# Minibinder against a helical face of a MerR family regulator

A surface built from helices posed a mixed chemical problem. Small greasy patches lay beside acidic side chains, with a few basic and polar residues further along. A binder had to cover the greasy parts without stranding its own polar groups, and to bring suitable charge to the charged parts. The target was a MerR family transcriptional regulator from Solirubrobacter, and the sequence shown may be one domain of it. MerR proteins are bacterial regulators that bind DNA. The binder was a minibinder of 91 residues.

Everything below, structures and outcomes alike, was computed by modelling the complex and judging its interface; nothing was measured.

Target sequence: MRIGELARAAGTTPRTVRYYEEIGLLPGSDERAAGSHREYGSDDVARVRELLRLKQMLGLTLDELKVVMHGEDERARRRREYHETSDPAERHRLLEAAQAHTDSLLAIVGRRKDELETFEAELNERRQRLAHLLRERVV

Starting binder: VSEEERRRLREEIERIDEEILRVQREGRQYRQRINRFFTRLIFRALARGGSPAEIQRLYRMQQSILRAGKRAVDRAVAPLERRRARVAARL

Predicted complex (target, then binder):
């Protein structure tokens, strides 16, 4: 499929897809694949959907999204390695890396929760002001 | 209790509630600054290939500071809540 079809299938715009590709977030986005037009598959749709979901859910900048996606790709790799090795020392190191990755995501989630809690507090203050004005009948 | 005293007591409750909200807002702002600071440090460590041990130390330090900040807010609010309850009991 072409970039327009990919963008529609992922629920975004061709501009966003191009930008993700330019900054290296799509597999096979290496400079050597820069023909005059590119064809995409279902794996590209899944990748763009995941990028959009994480960016929105965690409130990430594009630089932060790159770091998070690298960590998620490494998590998948480490999970496979854990199931393939029987070396207790290697298993322990893989679990430590998984724990550190999880903690980094929890820190990001904590930042996002604070942003939402702050906005909720602002909305509650607005609601109190409106209730006061409605009692006063400011006419 | 007279109507005048009842009015004064309600005004005192409003002042106490305003102070509680102020303390809670300051606590939220502090927590937000701590979370932003440590998230930035964690992102920089991840970007430069920081060890699992470094990431864990940053996360634990962040959590320790957040817990201390929550305790400070709770200590500041508790006496205000007790005073509010005493005033409310006279209404």
């Amino acid at each position: 499929m072409r970039i327009g079809e990919l963008a529609r299938a992922a629920g975004t715009t061709p501009r966003t897809v191009r930008y993700y590709e330019e900054i290296g977030l799509l597999p096979g986005s290496d400079e050597r694949a820069a023909g005059s037009h590119r064809e995409y598959g279902s794996d590209d749709v899944a990748r763009v959907r995941e990028l959009l979901r994480l960016k929105q859910m965690l409130g990430l900048t594009l630089d932060e999204l790159k770091v998070v996606m690298h960590g998620e790709d490494e998590r998948a790799r480490r999970r496979r390695e854990y199931h393939e090795t029987s070396d207790p020392a290697e298993r322990h190191r893989l679990l430590e890396a998984a724990q550190a990755h999880t903690d980094s995501l929890l820190a990001i989630v904590g930042r996002r929760k604070d942003e939402l809690e702050t906005f909720e507090a602002e909305l509650n203050e607005r609601r109190q002001r409106l209730a006061h004005l409605l009692r006063e009948r400011v006419v | 209790v007279s109507e005048e005293e009842r009015r004064r007591l309600r005004e005192e409750i409003e002042r106490i509630d305003e102070e509680i909200l102020r303390v809670q807002r300051e606590g939220r702002q502090y927590r937000q600054r701590i979370n932003r600071f440590f998230t930035r440090l964690i992102f920089r460590a991840l970007a430069r290939g920081g060890s699992p041990a470094e990431i864990q130390r940053l996360y634990r330090m962040q959590q320790s500071i957040l817990r201390a900040g929550k305790r400070a807010v709770d200590r500041a609010v508790a006496p205000l809540e007790r005073r509010r309850a005493r005033v409310a009991a006279r209404l």

## The starting interface

Two binder helices made the contacts. Helix 1 ran a long way across the target. Its R25 formed a salt bridge with target E125, and its R31 did the same with target D114 and E117. Further along, F43 covered target E64, V67, V68 and I108, with I42 on target S104 and L46 on target V67. Helix 2 added P52, I55, Q56 and Y59, which lay over target residues between A97 and A107. Each mutant below was compared with the running best at that point.

## Helix 2 beside Q99 and A100

The first mutant carried two swaps, R10W and Q56I. So here's the deal with this variant: it was predicted to bind the target better, and it became the running best. Q56, in helix 2, had hydrogen-bonded to target Q99 and D103 while lying against target Q99 and A100. I56 gave up the hydrogen bonds but kept the packing, and neighbouring P52 gained contact with target E96. Residue 10, near the start of helix 1, had no steady contact before or after. A greasy side chain may simply suit the small, nonpolar A100 better than an amide does, but the two swaps were not separated.

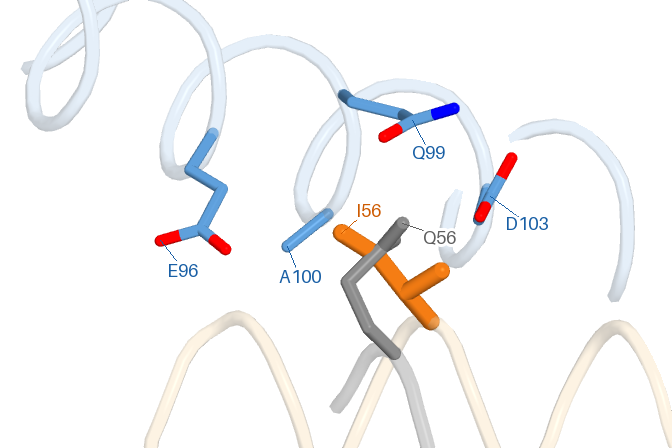
Q56I in the binder, with the old side chain gray, the new one orange and target residues E96, Q99, A100 and D103 blue. Only one of the repeated predictions is pictured each time, with dashes for its possible hydrogen bonds; the discussion ignores those that don't recur across predictions.

Next came F43Q together with I56Y. Against the target, this form was predicted to perform far worse than the running best, which stayed as it was. F43 had covered target E64, V67, V68 and I108 from helix 1, and I56 had sat on target Q99 and A100. Neither replacement could be placed with confidence, so their new contacts are unknown. Glutamine is polar and has no ring, which probably suits the greasy V67 and V68 poorly. The share owed to Y56 cannot be told.

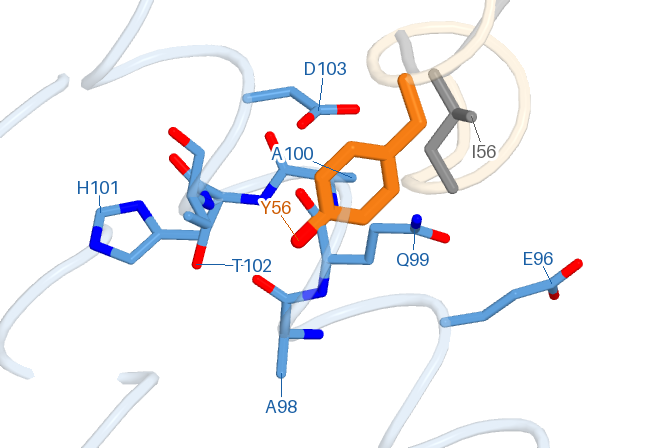
I56Y laid onto the earlier design's pose, near target E96, Q99, A100 and D103.

## Helix 1 from G110 to V67

The following mutant had a single swap, N35R. Looking at N35R, the predicted binding verdict was favorable, and R35 was carried forward. N35, in helix 1, had only brushed target G110 and D114, whereas R35 settled firmly against both. T39 lost its packing on target R111 along the way. The likely gain was a long, positively charged side chain close to the negative charge of target D114.

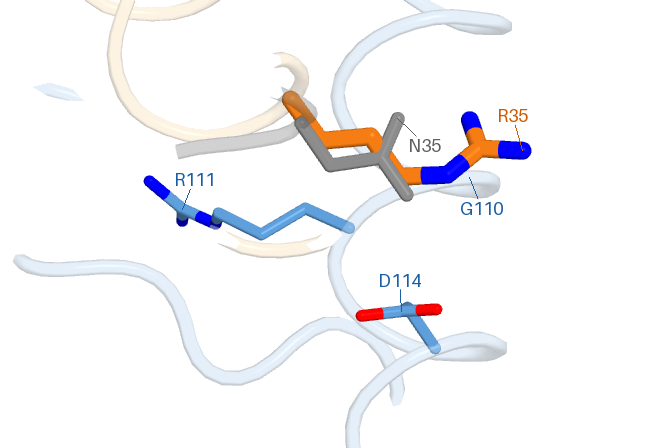
N35R in the binder, beside target G110, R111 and D114.

I42L and L46Y were then swapped together in helix 1. Relative to the running best, this pair probably bound much worse, by prediction, and was dropped. I42 had packed on target S104, but L42 only grazed target A107. Y46 stayed on target V67, as L46 had. Around them, F43 lost target V68, S104 and I108 and picked up D63, while Q32 gained target T118. The bulkier Y46 may have disturbed F43, though L42 could equally have played a part.

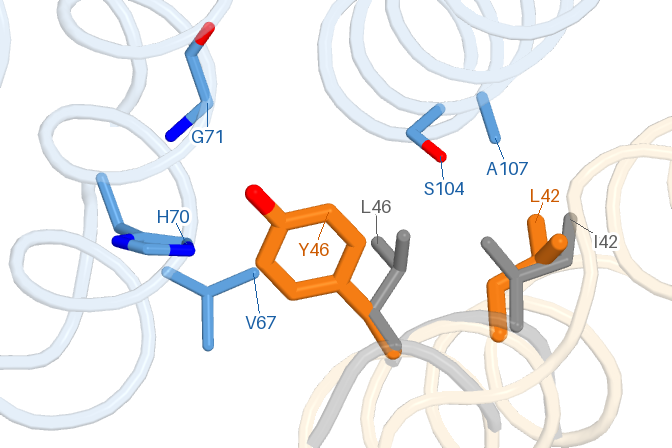
L46Y and I42L in the binder, with target V67, H70, S104 and A107.

## From H132 to the E64 and I108 patch

Change: E14D. Predicted effect on the binder's hold on the target: neither tighter nor looser, so E14 was kept. E14 sat in the first part of helix 1 and scarcely met target H132. D14, with the same charge on a shorter side chain, formed a hydrogen bond to target H132 and a salt bridge with target R135. Those additions look useful on paper, and the contacts do not explain why they brought no predicted gain.

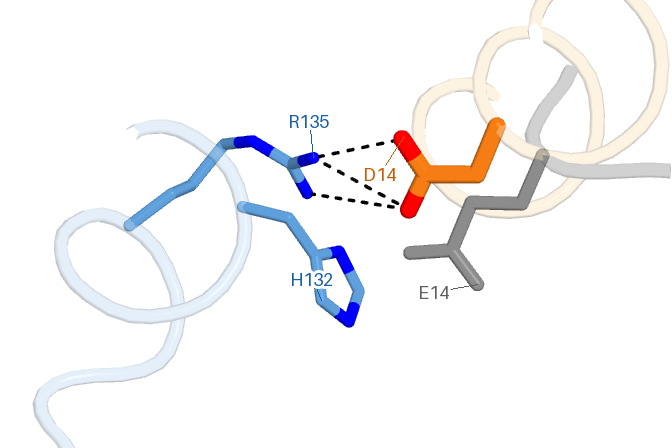
E14D in the binder, with target H132 and R135.

T39I was tried alone. The predicted grip of this variant on the target loosened, and T39 stayed. From helix 1, T39 had packed on target I108; I39 lay on target A107 and R111 instead. At the same time F43 lost its contact with target V68 and S104. The larger isoleucine may have gained its own contacts at the expense of F43's.

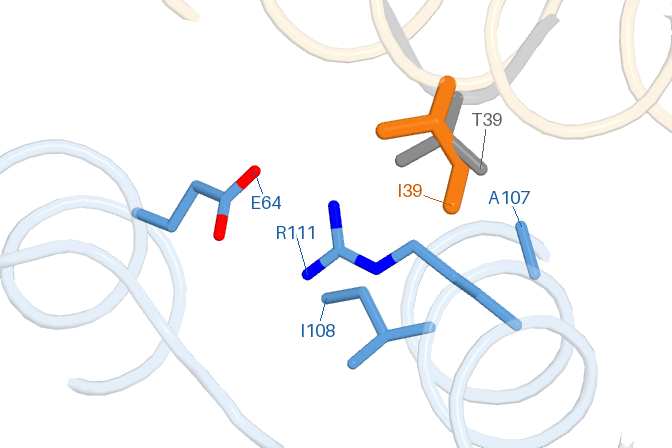
T39I in the binder, with target E64, A107, I108 and R111.

F43H and Y59F came as a pair. So here's the deal with this variant: it was predicted to bind the target much worse, and the running best did not change. F43 had been covering target E64, V67, V68, S104 and I108, and Y59, in helix 2, had packed on target D103, L106 and A107. The model gave no trustworthy position for either new side chain. Histidine keeps a ring but is more polar than phenylalanine, a probable handicap on a greasy patch. Y59F removes only a hydroxyl, and its own effect remains unknown.

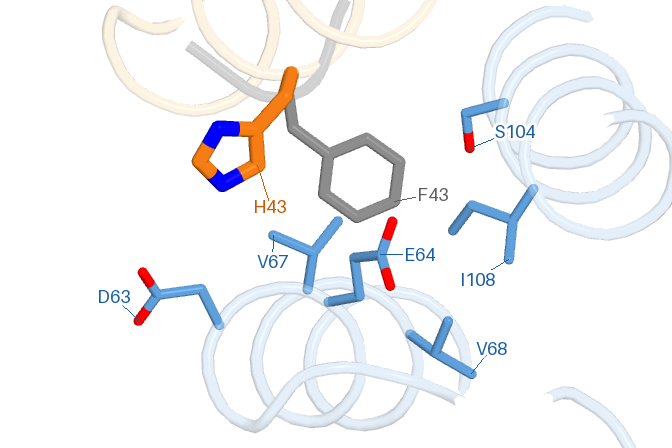
F43H in the binder, with target E64, V67, V68, S104 and I108.

## The middle of helix 1, facing D114 and E117

A mutant with four swaps followed: R28L, R31K, I42M and I55V. Against the target, it was predicted to perform better than the running best, and all four were carried forward. R28 had touched target A121 and paired with E125; L28 packed on target E117 instead. K31 kept the salt bridge to target D114 and added one to E117. M42 reached target D103 and A107 as well as S104, while V55, in helix 2, stayed on target A100 just as I55 had. Q32 also gained packing on target D114, and R35 gained packing on target R111 and a hydrogen bond to the backbone of target G110. Methionine's long side chain may have helped cover more of the target, but no single swap can be credited.

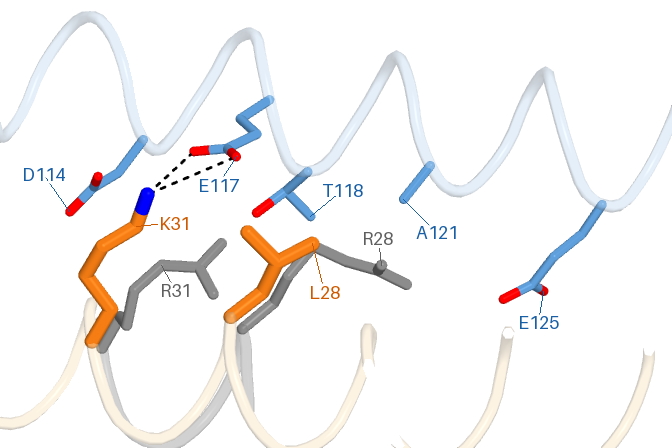
R28L and R31K in the binder, with target D114, E117, T118, A121 and E125.

T39I returned, this time with F43L. Looking at the pair, the predicted binding verdict was strongly unfavorable, and neither swap was kept. I39 touched target A107, I108 and R111, where T39 had met only A107. L43 held on to target E64 and V67 but lost V68, S104 and I108, and Q32 lost target D114. Leucine has no aromatic ring and probably could not cover what F43 had. T39I alone had already been predicted to weaken binding, so the damage may have been shared.

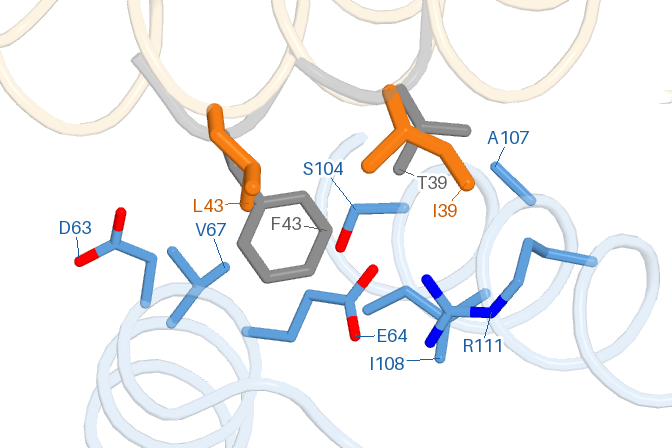
F43L and T39I in the binder, with target E64, V67, S104, A107, I108 and R111.

## From Q128 to E125

D17K was a lone swap in the first half of helix 1. Relative to the running best, it probably bound far worse, according to the prediction, and D17 was kept. D17 had packed on target Q128, and the model could not settle where K17 went. The swap reversed the charge, which is the likeliest source of trouble, although the contacts do not show how.

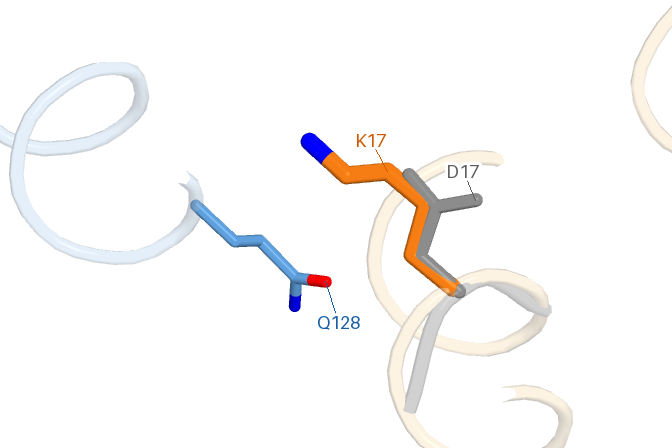
D17K laid onto the earlier design's pose, beside target Q128.

K31A and Y59K were made together. Change: both swaps. Predicted effect on the binder's hold on the target: much looser, so the running best stood. K31 had formed salt bridges with target D114 and E117, and A31 reached nothing steadily. K59 still packed on target D103 but let go of target L106 and A107, while M42 lost target S104. Alanine has no charge to offer the two acids, and a charged lysine is probably a poor cover for L106. Either loss could have mattered.

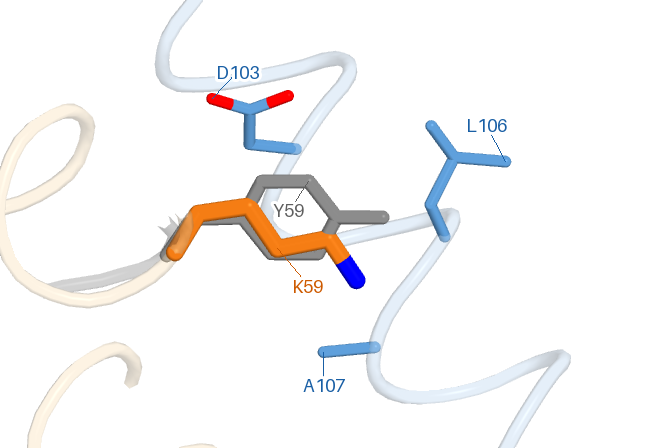
Y59K in the binder, with target D103, L106 and A107.

Four swaps came next: E14V, L21F, R25A and Y59L. The predicted grip of this variant on the target loosened badly, and none was carried forward. In the running best, E14 hydrogen-bonded to and packed on target H132, L21 lay on target E125 and Q128, and R25 formed its salt bridge with target E125. Y59 covered target D103, L106 and A107. None of the replacements had a dependable predicted position. V14 and A25 could not have replaced the lost polar and charged contacts, but the fall cannot be divided among the four.

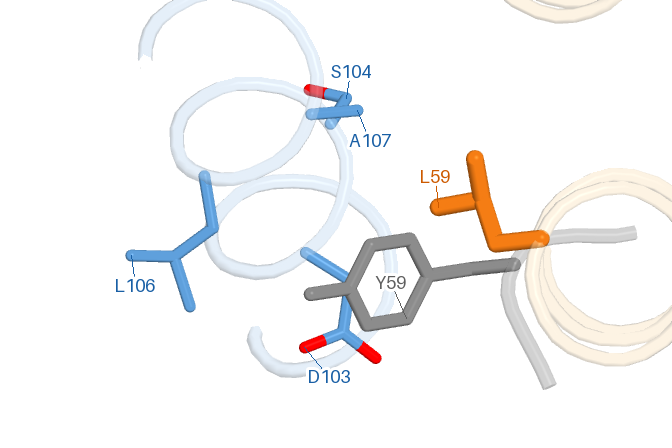
Y59L in the binder, with target D103, S104, L106 and A107.

R25D tested that position on its own. So here's the deal with the R25D variant: it was predicted to bind the target far worse, and R25 remained. The salt bridge from R25 to target E125 vanished, and D25 found no steady partner. Two negative charges repel, which plausibly made this more than a lost contact.

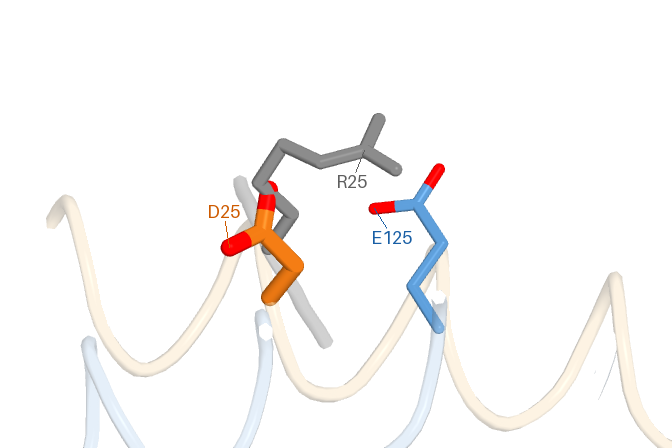
R25D in the binder, beside target E125.

## D114 and E117, and out to R135

K31Q and Q32H changed two neighbours in helix 1. Against the target, the pair was predicted to perform worse than the running best and was set aside. Q31 replaced the salt bridges of K31 with hydrogen bonds to the same target residues, D114 and E117, and also packed on D114. H32 only skimmed target D114 and lost the hydrogen bond Q32 had made to target T118. A neutral amide is probably a weaker answer to two acids than a positive charge, though H32 may have contributed.

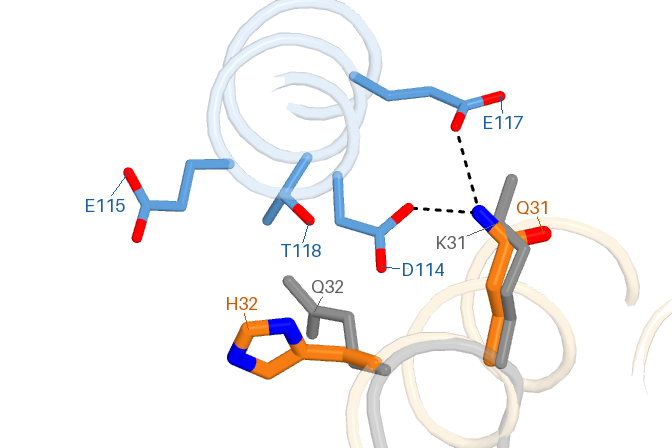
K31Q and Q32H in the binder, with target D114, E117 and T118.

D17S was then combined with K31Y. Looking at this pair, the predicted binding verdict was unfavorable, and both original residues stayed. S17 only brushed target Q128, on which D17 had packed. Y31 just grazed target D114 and had no salt bridge to D114 or E117, and I56 lost target E96. Tyrosine is large but carries no positive charge, a likely drawback beside these acids.

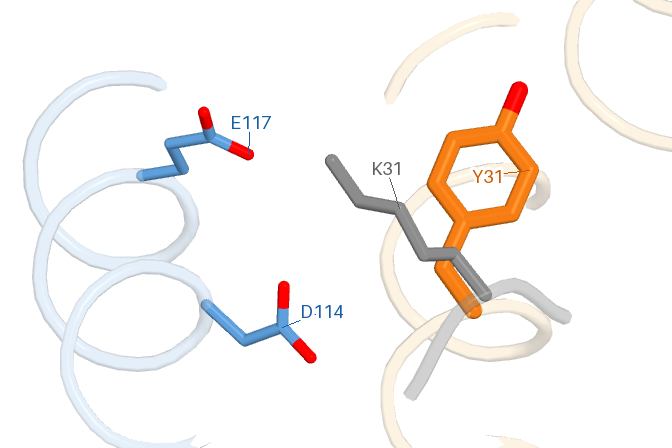
K31Y in the binder, with target D114 and E117.

L28V and P52L changed one residue in each helix. Relative to the running best, the pair probably bound far worse, again by prediction, and it was dropped. V28 packed on target T118 as well as E117. L52 lost target E96, kept A97 and gained A100. Elsewhere, E14 gained packing on target R135, L21 on N124 and R25 on E125. These contacts do not explain so large a drop. Replacing a proline can change how a helix starts or sits, but that remains a guess.

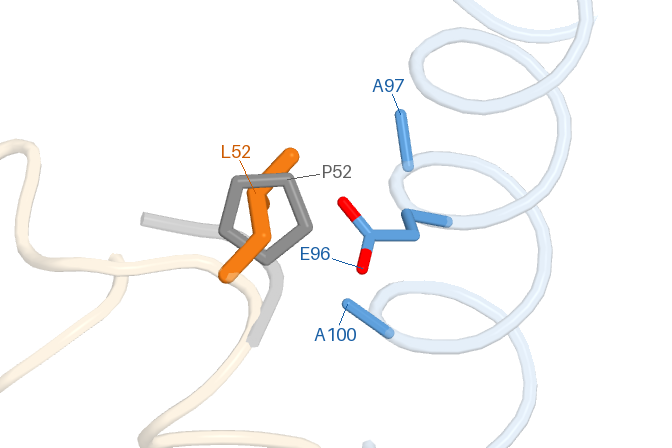
P52L in the binder, with target E96, A97 and A100.

The next pair was D17E and L28A. Change: both swaps. Predicted effect on the binder's hold on the target: looser, so D17 and L28 were retained. E17, longer but with the same charge, only brushed target Q128. A28 made faint contact with target E117, T118 and A121 where L28 had packed on E117. L21 gained target N124 and R25 gained packing on A121 and E125, but W10 lost target R135. Alanine is probably too small to fill leucine's place.

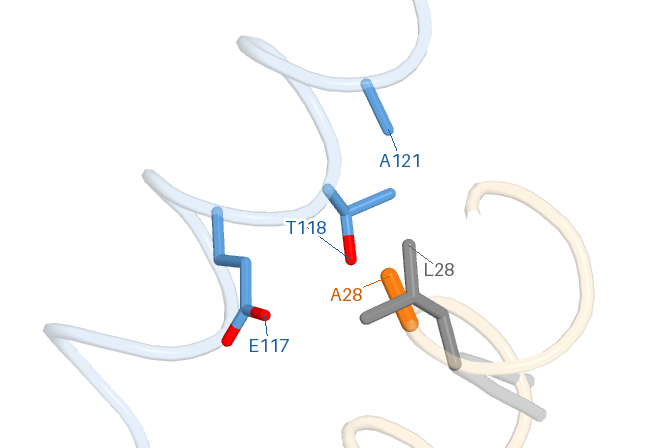
L28A in the binder, with target E117, T118 and A121.

W10E altered the early part of helix 1 alone. The predicted grip of the W10E variant on the target loosened greatly, and W10 stayed. By this stage W10 packed on target R135, whereas E10 had no reliable predicted position. A negative charge might have been expected to suit an arginine, so the loss of tryptophan's broad aromatic surface probably counted for more.

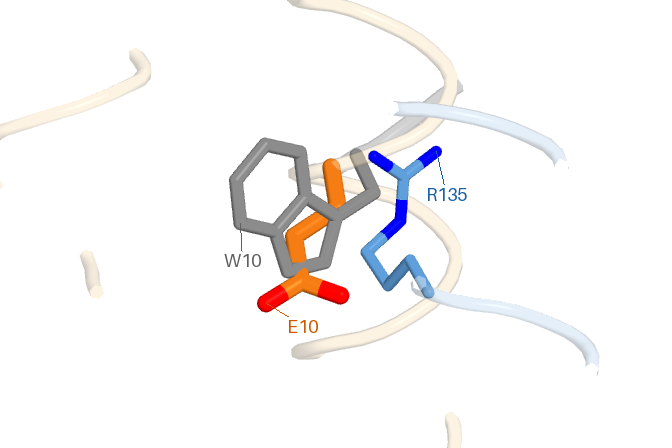
W10E laid onto the earlier design's pose, beside target R135.

## The design that came out ahead

The overall best was the four-swap mutant with R28L, R31K, I42M and I55V, built on the earlier R10W, Q56I and N35R. It was predicted to bind far better than the starting design, and its modelled interface was a confident one.

Final binder: VSEEERRRLWEEIERIDEEILRVQREGLQYKQRIRRFFTRLMFRALARGGSPAEVIRLYRMQQSILRAGKRAVDRAVAPLERRRARVAARL

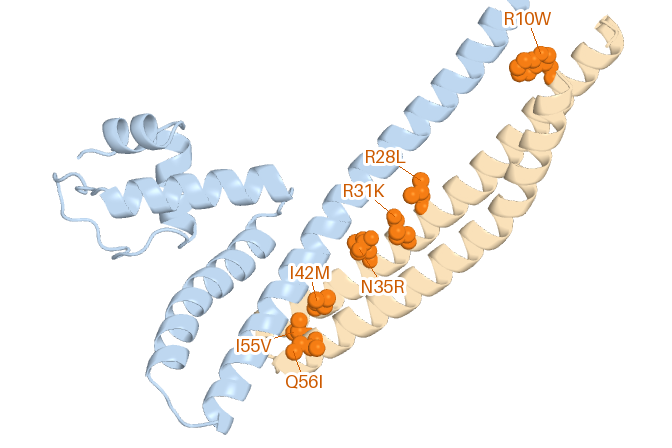
The whole final complex, with the target pale blue, the binder pale orange and the side chains that differ from the start shown as orange spheres.

## What this target wants from a binder

The predictions favor a large aromatic side chain at binder position 43, over target E64, V67, V68, S104 and I108. Glutamine, histidine and leucine there all came with large predicted losses, though always beside another swap. T39 is best left alone, since the bulkier isoleucine was unfavorable even by itself.

Along the acidic stretch, they favor positive charge: R25 facing target E125, K31 facing D114 and E117, and R35 beside D114. The evidence is cleanest for R25, where a negative charge was very costly, and for the gain from R35. At position 31, alanine, glutamine and tyrosine all fell short, each in company. Leucine at 28 outdid valine and alanine only in mixed mutants.

Toward the far end, W10 over target R135 and D17 beside Q128 are worth keeping; W10E and D17K were each strongly unfavorable alone. Position 14 tolerated a shorter acid, while its valine form was tested only among other swaps.

On helix 2, the favored picture is a modest greasy side chain at 56 against target Q99 and A100, P52 near E96 and A97, and Y59 over D103, L106 and A107. Those preferences rest on combined swaps and deserve more doubt. Above all, the predictions advise against putting negative charge opposite the target's acids, trimming the side chains that cover its greasy patches, or judging a swap by its new contacts alone.